# Mutating a minibinder against a gls24 homolog

The target is the stress response regulator gls24 homolog from Lactobacillaceae.

Target sequence: MAEAMTKKELVFDNDVLEKIAGKTAQEVDGVLELKGGLFDNISNQMGVNKPEQGVSADIDEDKKTVELELDGTLEYGKDANDIFDKITRKITAAVRSMTGYTVTSIKLHVKDLLTAEEWRDQTKTDKKK

Starting binder sequence: SYLLARLEREADRTFRDFYVASNAVVDNPDPDDEALDRDLYVKSQRFLTALLAVMREERRLAQ

Computed backbone of the complex, before any changes:
């Protein structure tokens, strides 16, 4: 079958990839939150939280590849290597399925380890009624 | 009154549909199942659409 047609190419901005990766990582058991370390009161006062907080994507459009860096708080008492393996596998699959891009590098910066109780205490506790 | 919240819930719902489908493929791979591949693609595109709607509303609110 002849496939010589108009060249078509979907191009994704970094923040789209960052949101895909962030949402995927947040679904993995043992990931409490993603934060970029620059999250402070100024951002909250502006009333806008960037969904890509804690994720940075570097796209190579020629190769259709992406390198990802994540900052996150993980749950103490769970195996961080297992969590990271799951994050890597699921982000790679989601990015490939959604965009066709290949993830060539994922780096997870573990900013903190908290028990589930410590996490609840550190966040506003009346969020869960 | 919470348009952003409603859009985020739709993005969450479409992401979960994709995530469940993606996990089922990863857990029981069948490389010959083209219908499964097409279903996964459709769900991924529904999520991307919902995500872009969230991003558009976020930008509007930031003005």
């Amino acid at each position: 079958m002849a496939e010589a047609m108009t060249k078509k190419e979907l191009v994704f901005d970094n923040d789209v990839l960052e949101k895909i990766a962030g949402k995927t990582a947040q679904e993995v058991d043992g990931v409490l939150e993603l934060k970029g370390g620059l999250f402070d009161n100024i951002s909250n006062q502006m009333g806008v939280n960037k969904p890509e907080q804690g994720v940075s994507a570097d796209i190579d459009e020629d190769k259709k590849t992406v390198e990802l860096e994540l900052d996150g708080t993980l749950e103490y008492g769970k195996d961080a290597n297992d969590i990271f393996d799951k994050i890597t596998r699921k982000i790679t699959a989601a990015v490939r399925s959604m965009t066709g891009y290949t993830v060539t590098s994922i780096k997870l910066h573990v900013k903190d380890l908290l028990t589930a109780e410590e996490w609840r205490d550190q966040t506003k506790t009346d969020k869960k009624k | 009154s919470y348009l952003l919240a409603r859009l985020e819930r739709e993005a969450d719902r479409t992401f979960r549909d994709f995530y469940v489908a993606s996990n089922a493929v990863v857990d029981n791979p069948d490389p010959d199942d083209e219908a499964l591949d097409r279903d996964l693609y459709v769900k991924s595109q529904r999520f991307l659409t919902a995500l872009l709607a969230v991003m558009r509303e976020e930008r509007r609110l930031a003005q």

Nothing here is measured experimentally; structures and binding effects alike are computational predictions.

## Side chains along the two binder helices

Trial 1, Met55 to Tyr: predicted binding deteriorates sharply versus the parent, meaning the best design so far. Met55, on binder helix 2, lies against target Asp15, Val16 and Lys19. The variant cannot be placed reliably on the target, perhaps because a rigid ring fits poorly where a flexible chain sat.

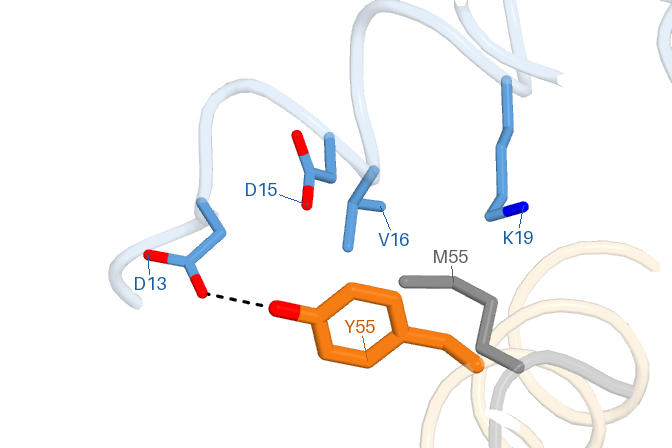
Met55 to Tyr, with the old side chain gray, the new one orange, and target Asp13, Asp15, Val16 and Lys19 blue. Dashes in these pictures mark polar contacts in a single prediction; the text goes by what most predictions agree on, which may be fewer bonds.

Trial 2, Leu51 to Ala, is predicted to be strongly affinity-reducing. Leu51 rests against target Lys19, and with alanine no dependable binding mode emerges. Lysine has a long hydrocarbon stem, which a methyl group is probably too short to cover.

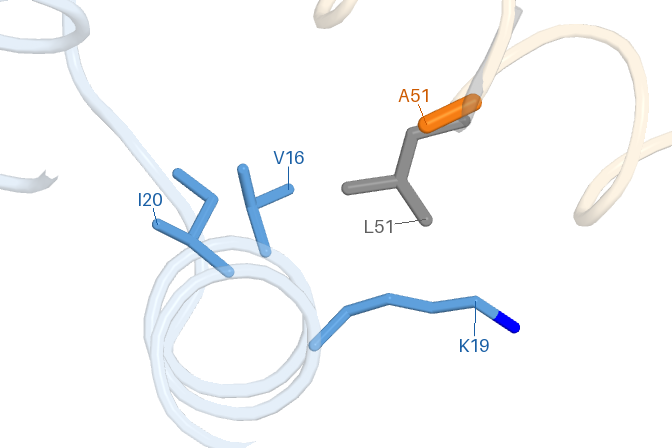
Leu51 to Ala, beside target Val16, Lys19 and Ile20.

In trial 3, modeling suggests that with Tyr19 to Phe the binder roughly retains its affinity. The ring, on helix 1, stays against target Glu27 but loses contact with Lys90. The hydroxyl seems to add little here, and the parent is unchanged.

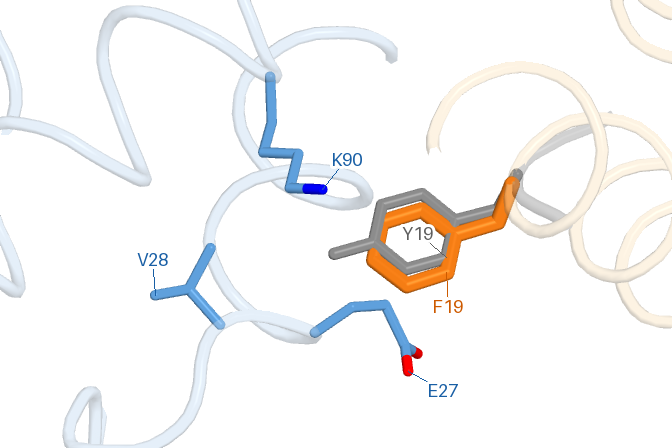
Tyr19 to Phe, near target Glu27, Val28 and Lys90.

By the model's reckoning, the Met55 to Leu variant in trial 4 binds about as well as the parent. Leucine meets the same target residues, Asp15, Val16 and Lys19, suggesting that another medium-sized nonpolar chain can serve. Met55 stays.

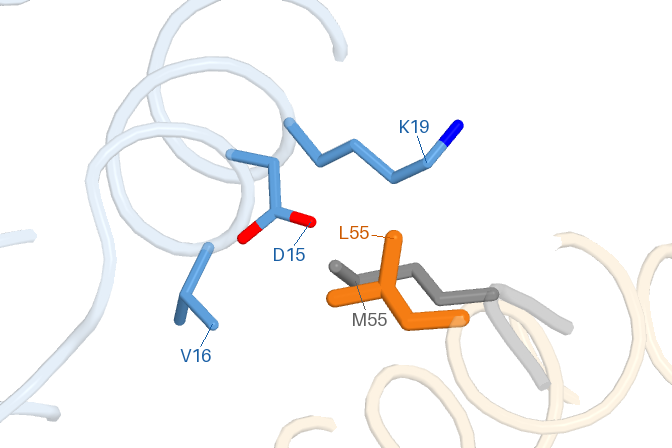
Met55 to Leu, with target Asp15, Val16 and Lys19.

The Phe18 to Asp variant in trial 5 is predicted to be a much weaker binder than the parent. Phe18, on helix 1, covers target Ala94, Ser97 and Met98, whereas the variant's placement is uncertain. A short carboxylate would cover less of this largely nonpolar patch and be costly to bury.

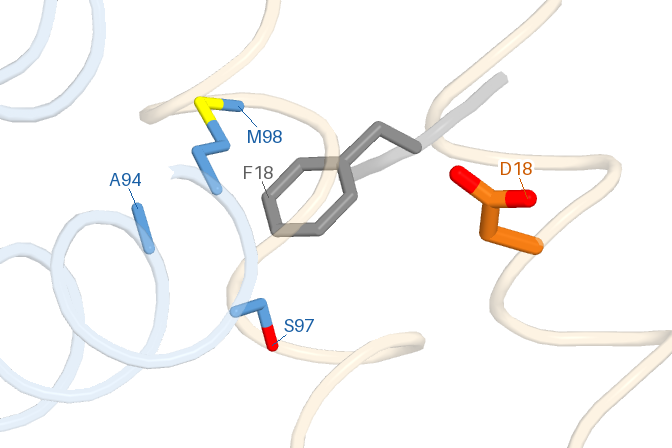
Phe18 to Asp, laid onto the parent's pose, with target Ala94, Ser97 and Met98.

For trial 6, Phe47 to Asp, the computed change in binding is a large decrease. Phe47 reaches target Met98 from helix 2, and aspartate yields no convincing complex. The greasy methionine presumably prefers a ring to a charge beside it.

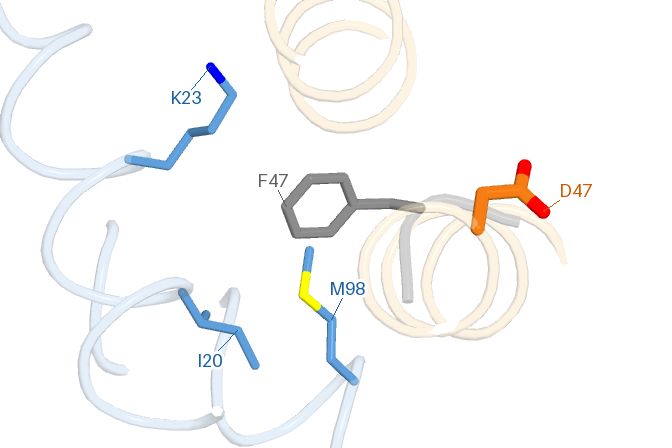
Phe47 to Asp, laid onto the parent's pose, with target Ile20, Lys23 and Met98.

Trial 7, Ser44 to Gly: predicted binding improves over the parent. Serine, on helix 2, sits against target Met98, which glycine only grazes. Elsewhere, target Lys90 gains a hydrogen bond from the backbone of binder Tyr19, another from Ser22, and packing from Val26. Glycine usually destabilizes a helix, but removing the side chain may let the binder settle more favorably. Gly44 is carried forward.

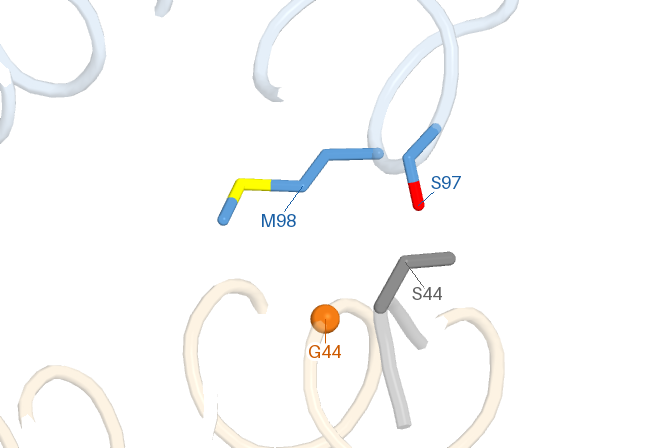
Ser44 to Gly, next to target Ser97 and Met98.

Trial 8, Met55 to Gln, is computed to reduce affinity greatly. Glutamine trades methionine's packing for hydrogen bonds to target Asp13 and Asp15, and binder Arg59 gains a salt bridge to Asp13. However, binder Tyr19 and Ser22 lose their bonds to target Lys90, and binder Val26 leaves target Arg89. The new polar contacts apparently cannot repay these losses.

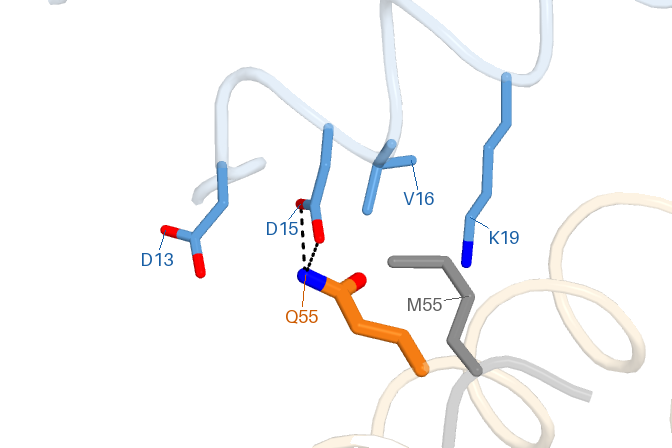
Met55 to Gln, with target Asp13, Asp15, Val16 and Lys19.

## Around target Phe12 and Lys23

In trial 9, modeling suggests that Leu48 to Ser costs the binder much of its affinity. Leu48, on helix 2, leans on target Phe12, and the serine variant finds no well-defined position. A small polar group is probably a poor partner for that ring.

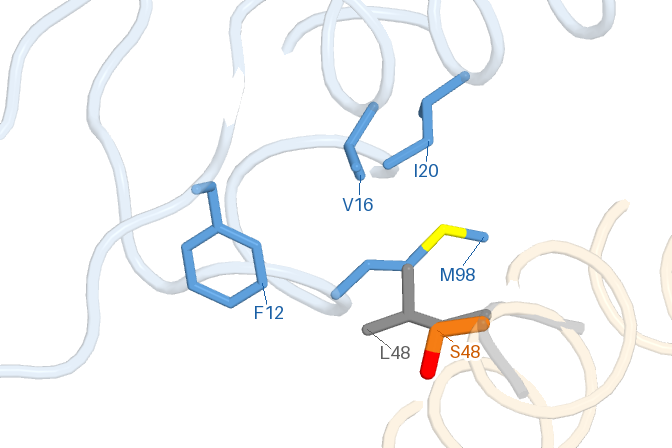
Leu48 to Ser, among target Phe12, Val16, Ile20 and Met98.

By the model's reckoning, the Phe15 to Leu variant in trial 10 is a weaker binder than the parent. Leucine, on helix 1, still reaches target Lys23 and Glu27 but misses Thr24 and Met98. The binder shifts, bringing its Phe47 onto target Ile20, while its Tyr19 and Ser22 lose their bonds to target Lys90. Tyr19 also releases the target Glu27 backbone. The broader ring may help hold the binder's orientation.

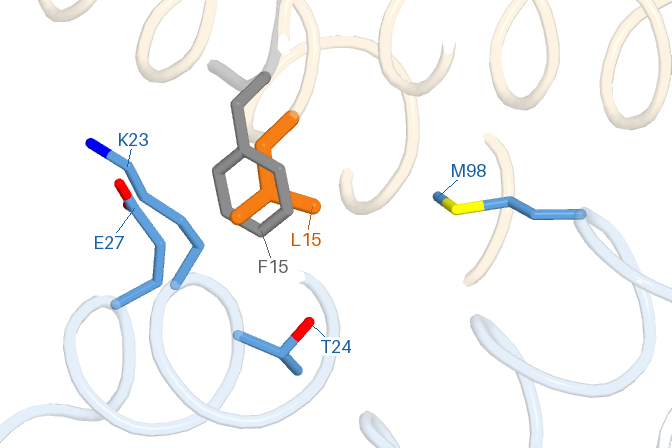
Phe15 to Leu, with target Lys23, Thr24, Glu27 and Met98.

The Leu48 to Gly variant in trial 11 is expected to bind far more weakly than the parent. No side chain remains to meet target Phe12, and the modeled complex is unreliable. Together with the serine result, this points to lost nonpolar bulk as the shared problem.

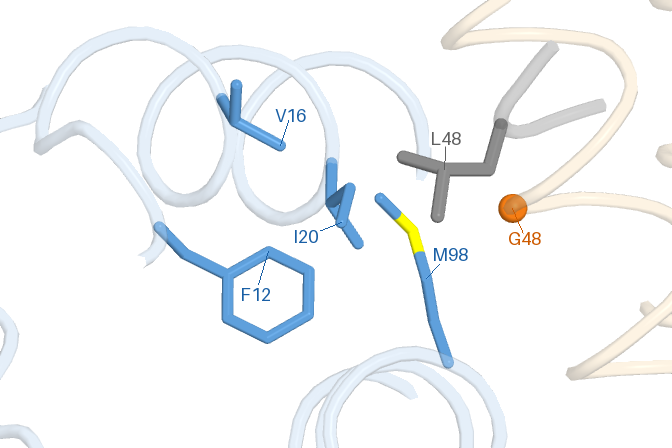
Leu48 to Gly, among target Phe12, Val16, Ile20 and Met98.

For trial 12, Asp12 to Phe, the predicted change in binding is a decrease. Asp12, on helix 1, forms a salt bridge with target Lys23, while the ring merely brushes Glu27. The mutation appears to give up a charge pair for very little packing.

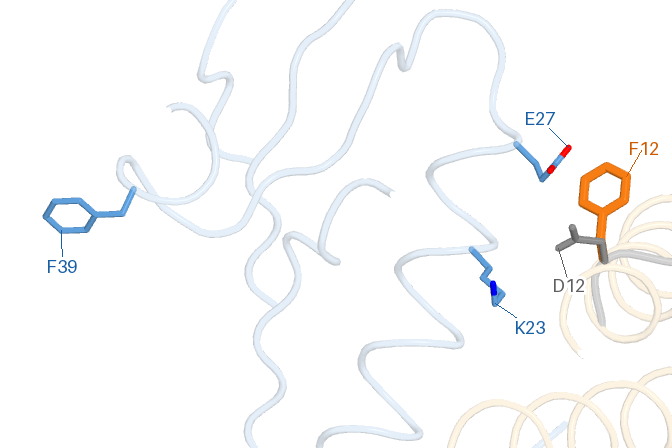
Asp12 to Phe, near target Lys23, Glu27 and Phe39.

## The binder loop and helix 1

Trial 13, Asn28 to Ser: modeled binding deteriorates versus the parent. Neither residue keeps a steady hold on the target from this loop position, yet target Lys90 loses its contacts with binder Val26 and the Tyr19 backbone. Direct contacts do not explain the result; the loop's shape may be involved.

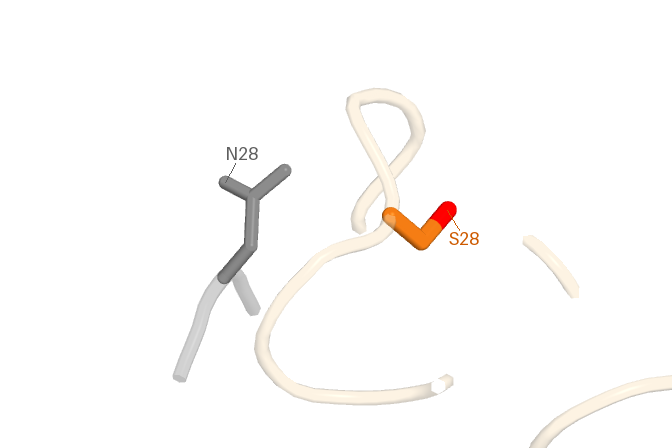
Asn28 to Ser, with the old binder laid onto the new pose and no target residue close enough to draw.

Trial 14, Phe18 to Leu, is predicted to be severely affinity-reducing. Without the ring over target Ala94, Ser97 and Met98, the binder has no trustworthy placement. Since leucine and aspartate both fare badly, the site seems to need phenylalanine's size or flat shape as well as its nonpolar character.

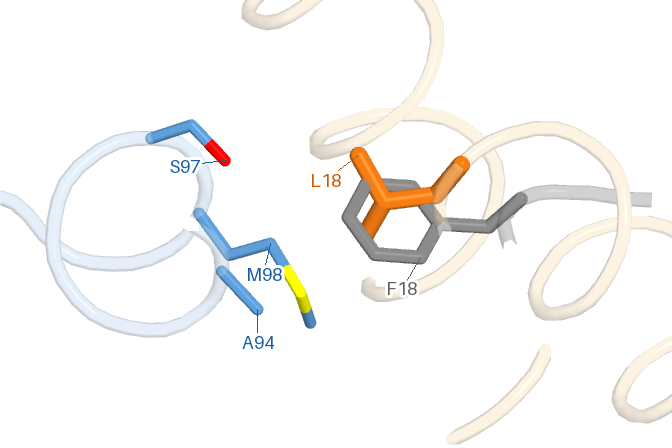
Phe18 to Leu, with target Ala94, Ser97 and Met98.

In trial 15, modeling suggests that with Ser22 to Leu the binder gains affinity. Serine's hydrogen bond to target Lys90 gives way to packing against Lys90, Ala93 and Ala94. Binder Tyr19 now bonds to that lysine through its side chain instead of its backbone. The alanines and the lysine stem plausibly form a nonpolar shelf for leucine. Leu22 joins Gly44 in the parent.

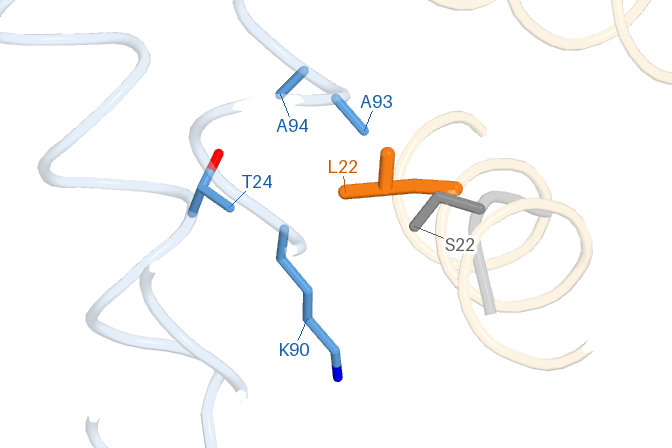
Ser22 to Leu, beside target Thr24, Lys90, Ala93 and Ala94.

## The polar contacts and the margins

By the model's reckoning, the Tyr19 to Glu variant in trial 16 is about as good a binder as the parent. Tyrosine touches target Glu27 and Lys90, hydrogen bonding to the former's backbone and to the lysine. Glutamate forms a salt bridge with Lys90 but sets its negative charge against Glu27. The effects may cancel, and the mutation is not kept.

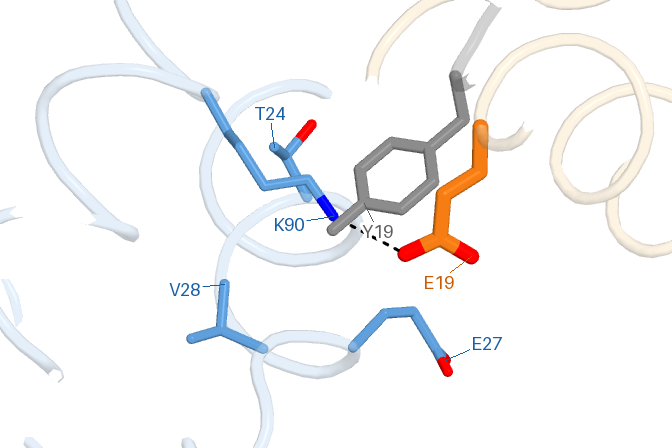
Tyr19 to Glu, with target Thr24, Glu27, Val28 and Lys90.

The Tyr41 to Asn variant in trial 17 differs little from the parent in predicted binding. On helix 2, a glancing contact with target Ser97 becomes a hydrogen bond, which may be worth little more than the bonds to water it replaces. Tyr41 stays.

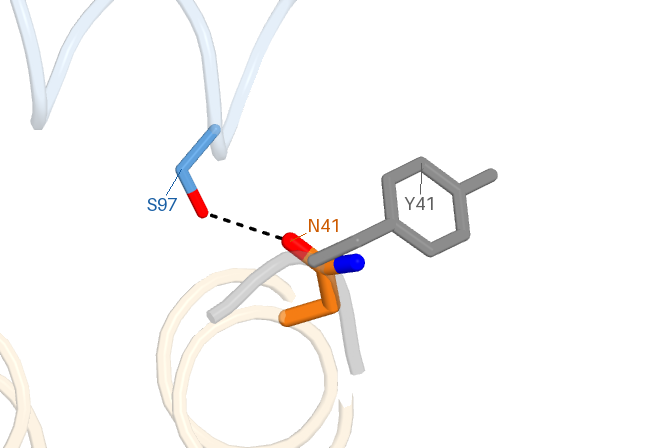
Tyr41 to Asn, next to target Ser97.

For trial 18, Val54 to Tyr, the computed change in binding is essentially none. Neither side chain engages the target consistently from this helix 2 position, so the added bulk probably has nothing to act on. The parent keeps Val54.

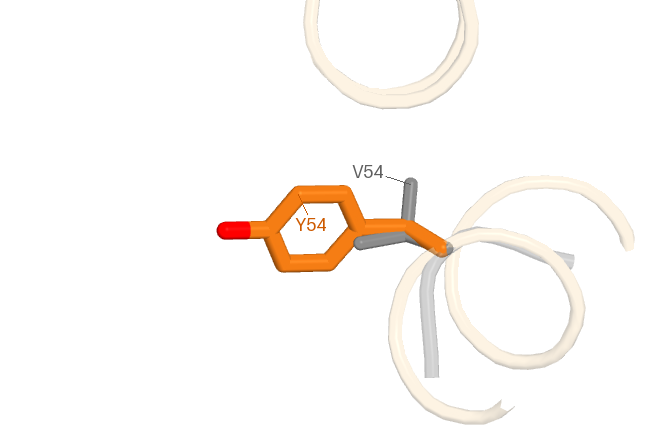
Val54 to Tyr, with no target residue near enough to draw.

Trial 19, Tyr19 to Asn: predicted binding improves over the parent. Asparagine keeps a hydrogen bond to target Lys90 and gives up tyrosine's packing and its bond to the Glu27 backbone. Target Lys86 gains packing from binder Val26 and a salt bridge with Asp27, and binder Leu48 reaches target Met98. A short, neutral chain may allow a fit that tyrosine, phenylalanine and glutamate do not. Asn19 is kept.

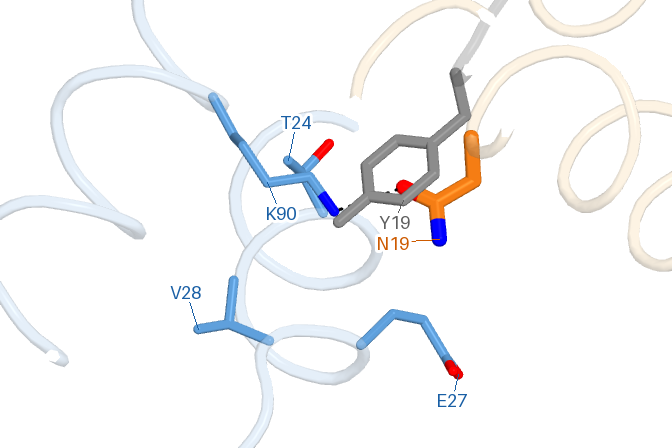
Tyr19 to Asn, with target Thr24, Glu27, Val28 and Lys90.

## The whole interface

The best design combines Ser44 to Gly, Ser22 to Leu and Tyr19 to Asn, and is predicted to bind far better than the starting binder.

Final binder sequence: SYLLARLEREADRTFRDFNVALNAVVDNPDPDDEALDRDLYVKGQRFLTALLAVMREERRLAQ

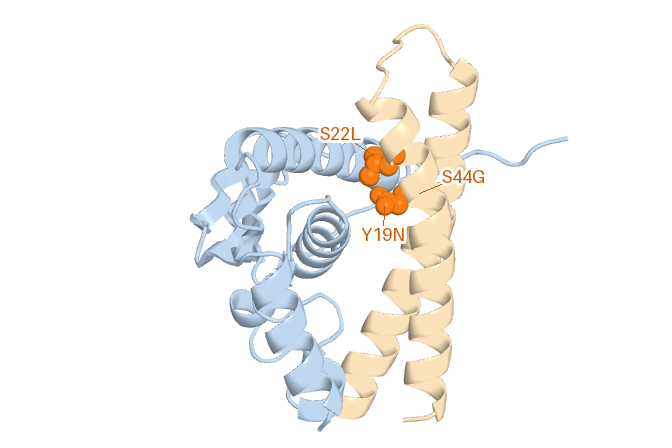
The final complex, with the target pale blue, the binder pale orange, and side chains that differ from the start as orange spheres.

The predictions favor a binder with a broad nonpolar core. On helix 1, that means Phe15 against target Lys23, Thr24 and Glu27, Phe18 over Ala94 and Met98, and Leu22 across Lys90, Ala93 and Ala94. On helix 2, binder Phe47 and Leu48 cover target Met98 and Phe12, while binder Leu51 lies along target Lys19. Position 55 suits methionine or leucine, and glycine is preferred to serine at 44.

Around this core, the favored design pairs binder Asp12, Asp27, Glu58 and Arg59 with target Lys23, Lys86, Lys19 and Asp15, respectively, though only Asp12 is probed by mutation. Binder Asn19 and Asn23 supply short, neutral hydrogen-bonding partners for target Lys90.

The predictions argue against shrinking the core's phenylalanines and leucines, putting aspartate at 18 or 47, placing tyrosine or glutamine at 55, and trading Asp12 for a ring. They also favor keeping Asn28 over serine in the binder loop, even though it has no lasting contact with the target.